Designing an antibody against Na(+)-translocating NADH-quinone reductase subunit B

The surface this antibody Fv covers is built from helices and neighboring loops, with a hydrophobic patch set among polar and charged side chains. It belongs to Na(+)-translocating NADH-quinone reductase subunit B from Gammaproteobacteria.

Target sequence: MIKFLMSSIAKQPISIDKLEVQSFEMNVYLVKLHTLHSAGFVYDKNDRPMRFHNSQQVRDAFEQCDVKEAVMVHDSPYDEMVGNPNKAEQSTEMPFSMQQPY

Starting design: VH: EVQLVESGAEVKKPGSSVKVSCKASGGDFKYYATSWVRQAPGQGLEWMGRIIPFTDVTRYAQKFQGRVTITADESTSTAYMELSSLRSEDTAVYYCARSLSESSKIILAYWGQGTTVTVSS VL: QSALTQPASVSGSLGQSVTISCTGTSSDIGGYNSVSWYQQHPGKAPNLMIYDSKRASGVSNRFSGSKSGNTASLTISGLQAEDEADYYCSSETNRKDLVFGGGTKLTVL

Co-folded model of the target and the binder:
């Protein structure tokens, strides 16, 4: 698992095989990227996981990237769960549109 | 209440660069796009580009691509516009403006007072 | 790229109404493009008046905006001397670039 710096992506857009919008709490979203060779969370300039307020901020951040698939991992309290191998069964993945509202 | 204060007037020679600052106060700086718009004497408004400070994602109008660099410093709530290879045609008032909302729409709700840049040979 | 076309000038008498047009292509205005209107008095920064046919905060209800097809319109009713200014429309093309019209000078007679 690597760190993706948002500022680096902004300067040099990349190809993204899968973009996951992970909902932790109300108004807190983290983004996990899967590329051909790497996977990891998006980080801010202060080396912290980047916290997005809403879906539109995510669309705006990656508008210049080639995103092949995007999903939202809906409201999973996995930070509160013991290392449960059934995490995916307790999470809801929903399609997430990268299309800008017109 | 959002306020944008720009740096002072500049007099430049052709071929040089200018960097104008735009300090924001009274609102959230990092989540809103800051645009730069210029106006040559007796002419209309011309959008140059914008930055979203939160992500550093920029977009530049095609006319200025390669000559303009827009940056933002979240710690000081300040955006910057640098225009290089100045020509007499770049003589204008340069405005910074912030978008109304966090949406992708560019609706310029708040404006700086303008910075006069004069390029004379 | 297509520029937004505005009349160079319009005029009206005190108390009358005027309409300023802003015409582009279907990719500039005709779709779901966000259109805004700005007022600029001499020596001053522009001021947002209308966005997406809504009045900006503090703007008199004498100002209204509409859009039909490839044309947006700004209507100013009950003209006052203070309305004498330059007016610019803008549209966000393909959601990426902002484009301004050439501006319209409103003269109040």
């Amino acid at each position: 698992m690597i760190k993706f710096l948002m500022s680096s992506i902004a300067k040099q857009p990349i190809s993204i095989d899968k973009l996951e919008v992970q909902s932790f709490e109300m108004n807190v979203y983290l983004v996990k990227l899967h590329t051909l060779h790497s996977a990891g969370f998006v980080y801010d300039k202060n080396d912290r996981p980047m916290r997005f307020h809403n879906s539109q901020q995510v669309r705006d951040a990656f508008e210049q990237c080639d995103v092949k698939e995007a999903v939202m991992v809906h409201d999973s309290p996995y930070d509160e769960m013991v290392g449960n191998p059934n995490k995916a069964e307790q999470s809801t993945e929903m399609p997430f549109s990268m299309q800008q509202p017109y | 209440e959002v306020q944008l204060v720009e740096s002072g007037a500049e007099v430049k020679k052709p071929g040089s660069s200018v960097k104008v600052s735009c300090k924001a106060s009274g609102g959230d700086f990092k989540y809103y796009a800051t645009s730069w718009v210029r106006q040559a004497p007796g002419q209309g408004l011309e959008w140059m580009g914008r930055i979203i400070p939160f992500t550093d994602v920029t977009r530049y109008a095609q006319k200025f691509q390669g000559r303009v660099t827009i940056t933002a410093d979240e710690s000081t709530s300040t955006a910057y516009m640098e225009l290089s290879s100045l020509r007499s045609e770049d003589t204008a008032v340069y405005y910074c403006a912030r978008s109304l909302s966090e949406s992708s729409k560019i609706i310029l709700a708040y404006w700086g007072q303008g910075t006069t840049v004069t390029v004379s040979s | 790229q297509s520029a937004l076309t505005q009349p160079a000038s319009v005029s009206g008498s005190l108390g009358q109404s005027v309409t300023i047009s802003c015409t582009g292509t279907s990719s500039d205005i005709g779709g779901y493009n966000s259109v805004s209107w700005y007022q600029q008095h001499p020596g001053k920064a522009p001021n947002l008046m209308i966005y997406d046919s809504k009045r900006a905060s503090g703007v008199s209800n004498r100002f209204s905006g509409s859009k039909s097809g490839n044309t947006a319109s700004l209507t100013i009713s009950g003209l006052q001397a203070e309305d004498e200014a330059d007016y610019y429309c803008s549209s966000e093309t393909n959601r990426k670039d902002l484009v301004f019209g050439g501006g319209t000078k409103l003269t109040v007679l």

Every structure and outcome here comes from computation, and none from an experiment. Antibody residues are labelled heavy or light, and numbering runs sequentially along each chain. Each mutant is made from the running best, initially the starting design, and compared with it.

1. Problem: Heavy V57 rests against target A10 and A61, while heavy E102 grazes target N54, Q57 and D60. What do heavy V57A and E102K do? Solution: Predicted affinity falls sharply, and no reliable pose emerges. Reduced hydrophobic packing or the charge reversal could be responsible.

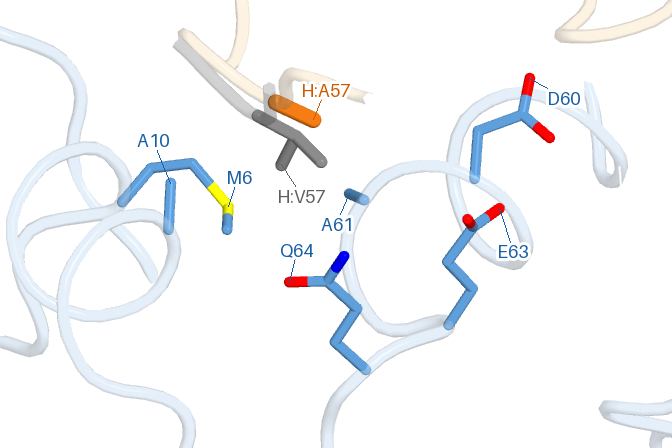
Heavy V57A near target A10 and A61, with the old side chain gray, the new one orange and target residues blue. These views use one predicted model apiece and draw its polar contacts as dashes; a bond that most other predictions lack is treated as absent in the text.

2. Problem: Heavy T55 lies against target M6 and A61, and heavy T58 makes a backbone hydrogen bond to target Q64. How do heavy T55N and T58I fare? Solution: The calculation strongly disfavors them and cannot place the antibody with confidence. Asparagine may be too polar for this patch, or isoleucine may disturb the loop.

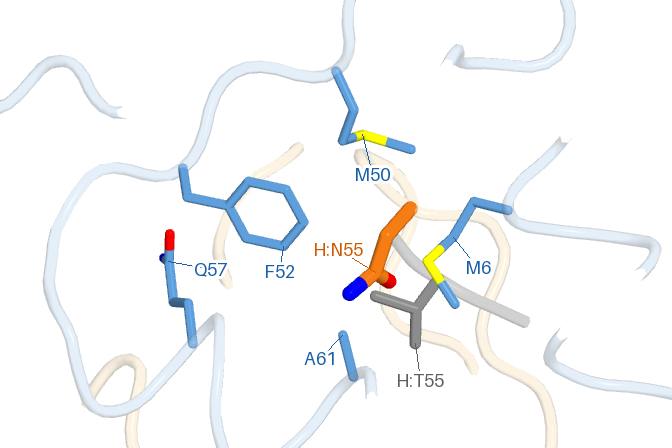
Heavy T55N beside target M6 and A61.

3. Problem: Heavy F54 nestles against target M50, F52 and Q57, and heavy S103 brushes target D60. What follows from heavy F54L and S103H? Solution: The mutant underperforms badly in silico, leaving its pose uncertain. Leucine may not replace the broad aromatic face, though the bulkier histidine could also interfere.

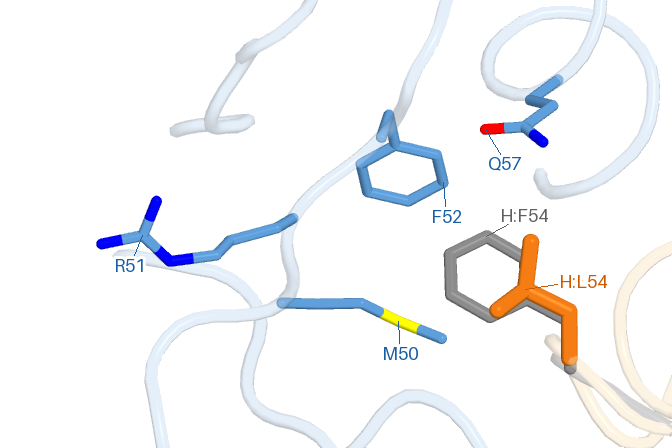
Heavy F54L, with the designs superimposed, near target M50, F52 and Q57.

4. Problem: Heavy D56 forms a salt bridge with target K45, while light D28 has no stable target contact. What about heavy D56E with light D28N? Solution: Predicted affinity rises, and this becomes the running best. Heavy E56 only skims target S7, A10 and K45, and light N28 finds no steady partner, so the contacts do not explain the gain.

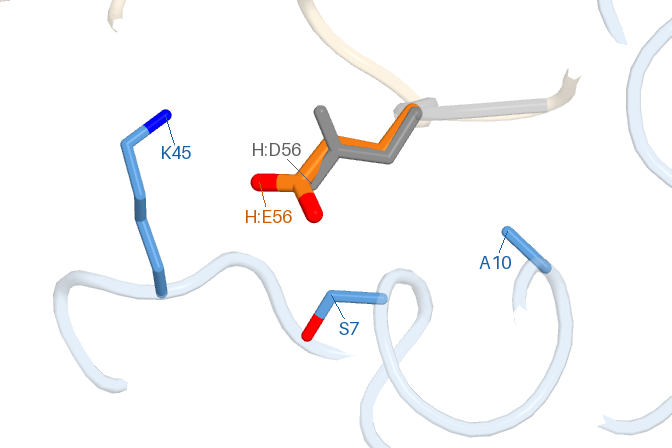
Heavy D56E with target S7, A10 and K45.

5. Problem: Heavy I52 just reaches target D60, and heavy I107 makes no lasting target contact. What happens when heavy I52V and I107V shorten both? Solution: The calculation favors the pair, and both are carried forward. Neither valine holds a target contact, and light K96 loses its packing against target Q100, leaving the benefit unexplained.

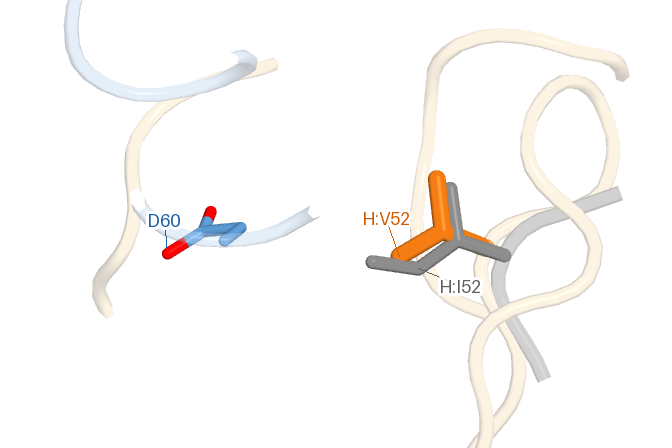
Heavy I52V near target D60.

6. Problem: Heavy T55 sits against target M6 and A61, while light K96 grazes target E63, Q100 and Y102. How do heavy T55F and light K96H compare? Solution: The modelled interface deteriorates severely, with no dependable pose. A phenyl ring may be too large for the threonine's space, but the lysine substitution could contribute.

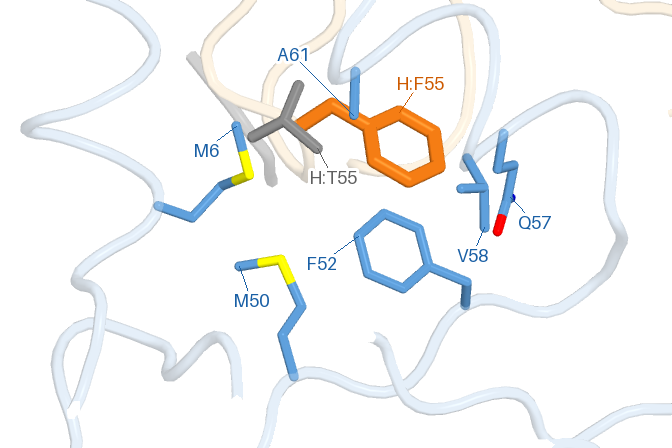
Heavy T55F, with the designs superimposed, among target M6, M50, F52 and A61.

7. Problem: In the running best, heavy E56 now forms a salt bridge with target K45, and light K96 brushes target E63, Q100 and Y102. What do heavy E56G and light K96Y bring? Solution: Predicted affinity falls steeply, and the pose is unresolved. Glycine removes the charge and may loosen the loop, while tyrosine may fit poorly.

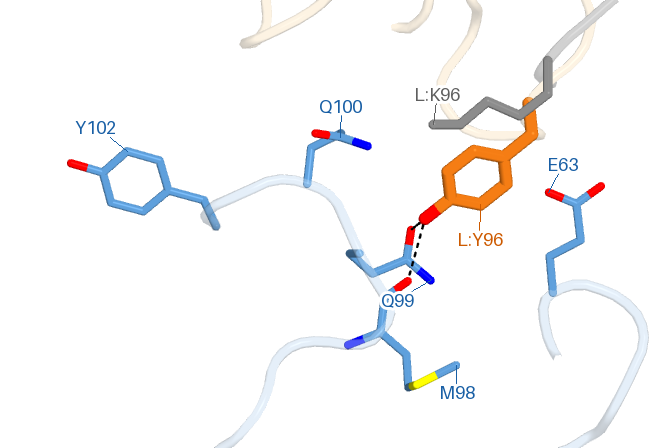
Light K96Y near target E63, Q100 and Y102.

8. Problem: Heavy D28 has no steady target partner, whereas heavy E102 now hydrogen-bonds to target H53 and Q57. What comes of heavy D28A and E102D? Solution: This pair is heavily disfavored by the calculation and yields no trustworthy pose. The shorter acid might miss its partners, or the alanine might act indirectly through CDR-H1.

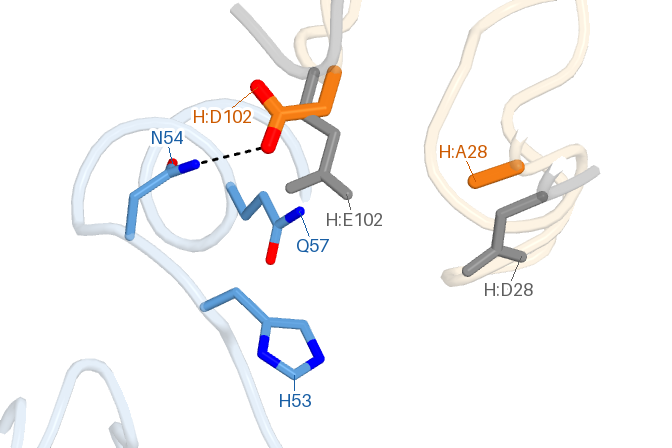
Heavy E102D and D28A, with target H53, N54 and Q57.

9. Problem: Heavy Y31 packs against and hydrogen-bonds to target H53. Heavy S104 leans on target D60 and hydrogen-bonds to target Q100. Where do heavy Y31V and S104N lead? Solution: In silico, the mutant underperforms by a wide margin and cannot be placed reliably. Valine lacks both ring and hydroxyl, a plausible cost, though its effect is not isolated.

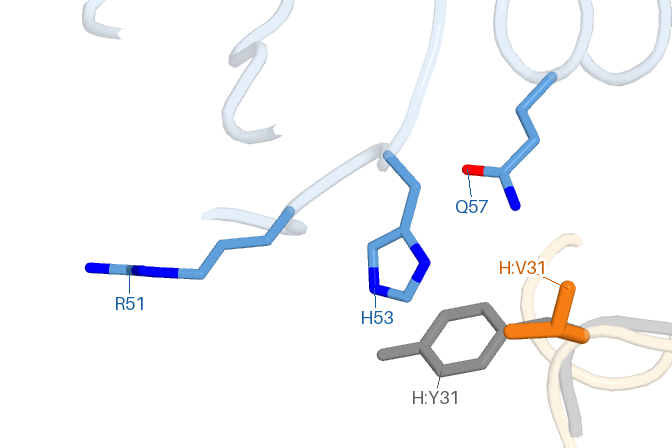
Heavy Y31V, with the designs superimposed, near target R51, H53 and Q57.

10. Problem: Heavy T55 contacts target M6 and A61, and heavy E102 hydrogen-bonds to target H53 and Q57. What is the effect of heavy T55A and E102H? Solution: Predicted affinity falls a long way. The antibody adopts a different pose, with heavy A55 against target F24 and making a backbone hydrogen bond to target R51, and heavy H102 against target M1. The original contacts probably help set the orientation.

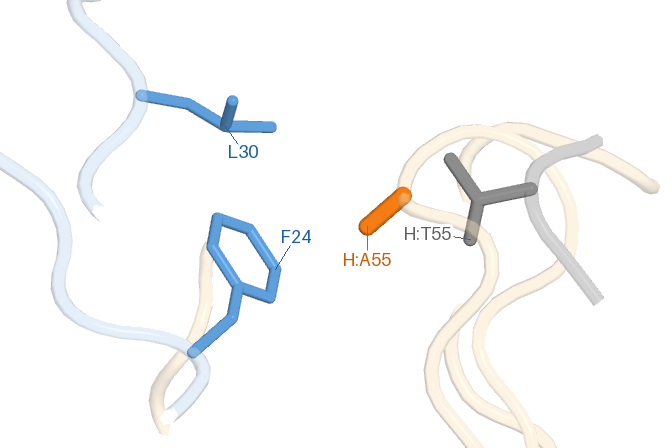
Heavy T55A, with the designs superimposed, near target F24 and L30.

11. Problem: Heavy E102 hydrogen-bonds to target H53 and Q57, while light E92 lacks a stable target contact. How does heavy E102D fare with light E92P? Solution: The modelled interface improves, giving a new running best. Heavy D102 hydrogen-bonds to target N54 and Q57, and light P92 packs against target Y102. Heavy S103 gains packing with target Q56, and heavy K105 gains packing and a salt bridge with target D60. Since heavy E102D also appears in mutant 8, its companion seems to matter, and proline's nonpolar ring may suit the target tyrosine.

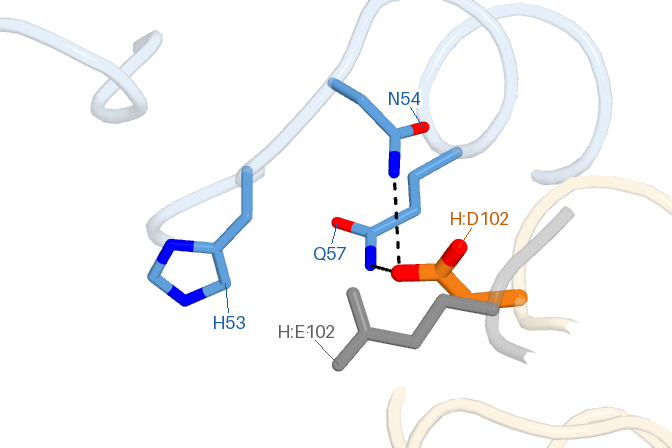
Heavy E102D beside target H53, N54 and Q57.

12. Problem: Heavy F54 covers target M50, F52 and Q57, and heavy D102 hydrogen-bonds to target N54 and Q57. What do heavy F54Q and D102S change? Solution: The mutant underperforms in silico. Serine keeps the same hydrogen-bond partners. Glutamine retains target M50 and hydrogen-bonds to the backbone of target R51, but gives up target F52 and Q57, so lost aromatic packing is the likelier cause.

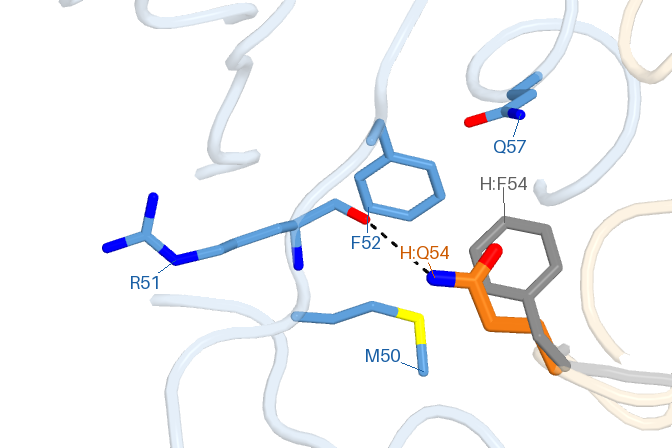
Heavy F54Q among target M50, R51, F52 and Q57.

13. Problem: Heavy E56 now only skims target S7, A10 and K45, while heavy I106 rests on target Y102. What results from heavy E56D and I106F? Solution: Predicted affinity falls. Heavy D56 grazes target S7 and A10, and heavy F106 merely brushes target Q100. Heavy E74 gains a salt bridge with target K45, but heavy F54 loses its packing with target Q57. Thinner packing may outweigh the new charge pair.

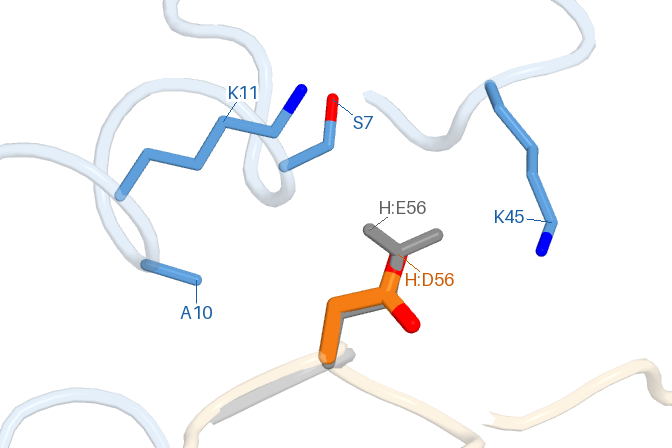
Heavy E56D with target S7, A10, K11 and K45.

14. Problem: Heavy R50 forms a salt bridge with target E63, and heavy R59 lightly touches target E63 and Q64. What about heavy R50K with R59S? Solution: The modelled interface deteriorates greatly. Lysine keeps the bridge, serine grazes target Q64, and heavy S104 replaces heavy S103 against target Q56. Hydrogen bonds from heavy Y31 to target H53 and heavy T58 to target Q64 disappear, suggesting that one or both arginines help position the loops.

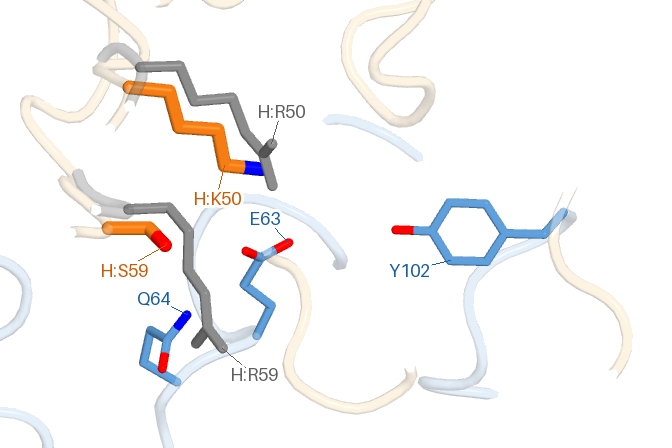
Heavy R50K and R59S near target E63, Q64 and Y102.

15. Problem: Heavy T34 has no lasting target contact, and heavy I106 lies against target Y102. How do heavy T34I and I106F perform? Solution: Predicted affinity is essentially unchanged, and the running best stays. Phenylalanine packs against target Y102 while light P92 loses that contact, perhaps an even trade. This tolerance points tentatively to heavy E56D as the cost in mutant 13.

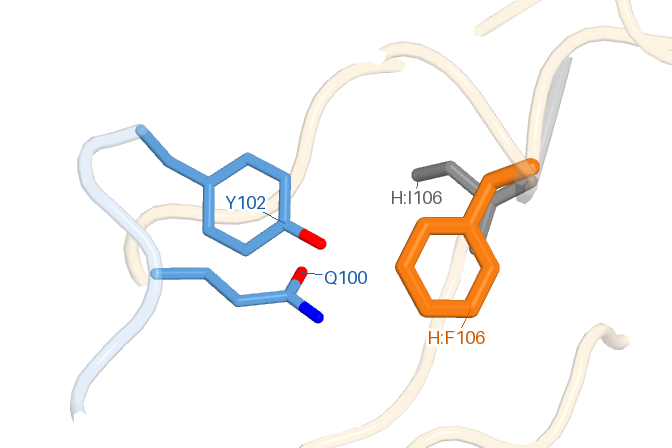
Heavy I106F beside target Q100 and Y102.

16. Problem: Heavy F54 presses against target M50, F52 and Q57, and heavy E56 grazes target S7, A10 and K45. What follows from heavy F54L and E56I? Solution: The calculation strongly disfavors them. Leucine keeps target M50 and F52, isoleucine packs against target S7, A10 and K11, and heavy D102 adds hydrogen bonds to target H53 and Q57. However, heavy Y31 loses its hydrogen bond, heavy R50 its salt bridge and heavy S103 its packing, so the antibody may be seated less well.

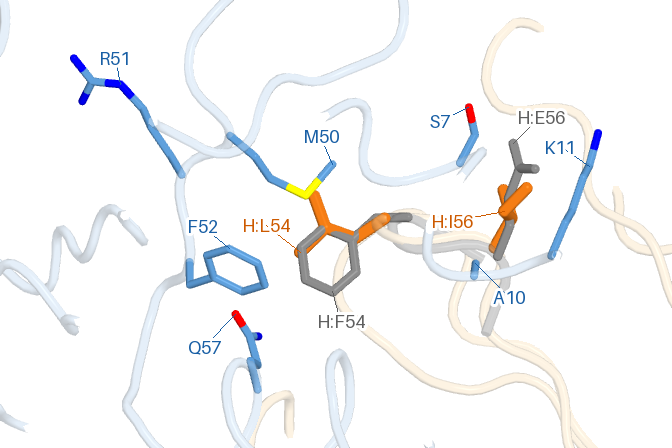
Heavy F54L and E56I with target S7, A10, K11, M50, F52 and Q57.

17. Problem: Heavy T55 meets target M6 and A61, and heavy I106 meets target Y102. What do heavy T55M and I106W produce? Solution: The mutant greatly underperforms in silico. Methionine packs against target Q57 and A61, tryptophan keeps target Y102, and heavy D102 gains a backbone hydrogen bond to target Q57. Heavy Y31 loses its hydrogen bond, heavy V57 its packing with target A10, and heavy S103 its packing with target Q56. The added bulk may displace neighboring loops.

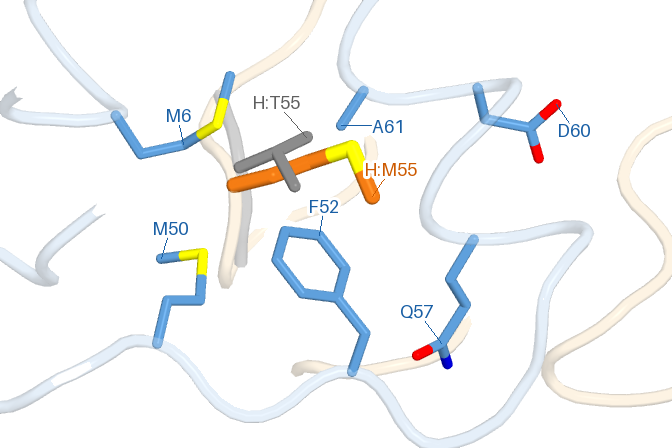
Heavy T55M near target M6, Q57 and A61.

The best design overall is mutant 11, carrying heavy I52V, D56E, E102D and I107V with light D28N and E92P. It far outperforms the start in silico, and its interface is predicted with confidence.

Final design: VH: EVQLVESGAEVKKPGSSVKVSCKASGGDFKYYATSWVRQAPGQGLEWMGRIVPFTEVTRYAQKFQGRVTITADESTSTAYMELSSLRSEDTAVYYCARSLSDSSKIVLAYWGQGTTVTVSS VL: QSALTQPASVSGSLGQSVTISCTGTSSNIGGYNSVSWYQQHPGKAPNLMIYDSKRASGVSNRFSGSKSGNTASLTISGLQAEDEADYYCSSPTNRKDLVFGGGTKLTVL

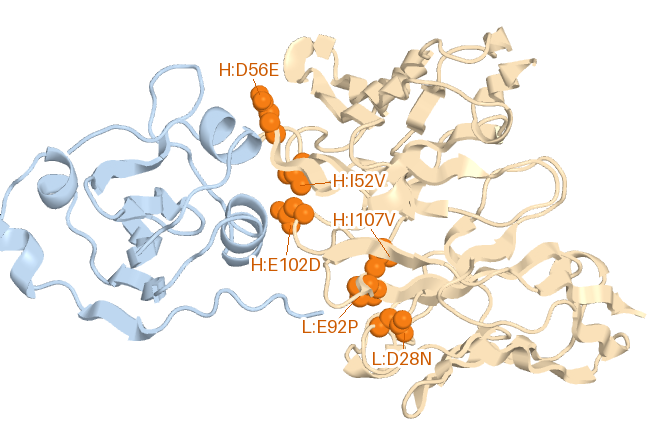
The whole final complex, with the target pale blue, the antibody pale orange and side chains that differ from the start as orange spheres.

What does this target want from a binder? The predictions favor a CDR-H2 with aromatic heavy F54 against target M50, F52 and Q57, and compact heavy T55 and V57 over target M6, A10 and A61. Around that patch, heavy Y31 offers a ring and hydrogen bond to target H53, heavy R50 pairs with target E63, and heavy T58 makes a backbone hydrogen bond to target Q64.

In CDR-H3, the favored design has a short hydrogen-bonding side chain, heavy D102, at target N54 and Q57, small heavy S103 at target Q56, and positive heavy K105 at target D60 and E63. Heavy I106 and light Y32, S34 and P92 supply packing around target Y102.

Because the substitutions come in pairs, individual blame remains tentative. The calculations disfavor mutants that remove the ring at heavy 31 or 54, replace the threonine at heavy 55, or exchange the arginines at heavy 50 and 59 together. They also argue against gaining a local contact at the expense of the surrounding hydrogen bonds and salt bridges.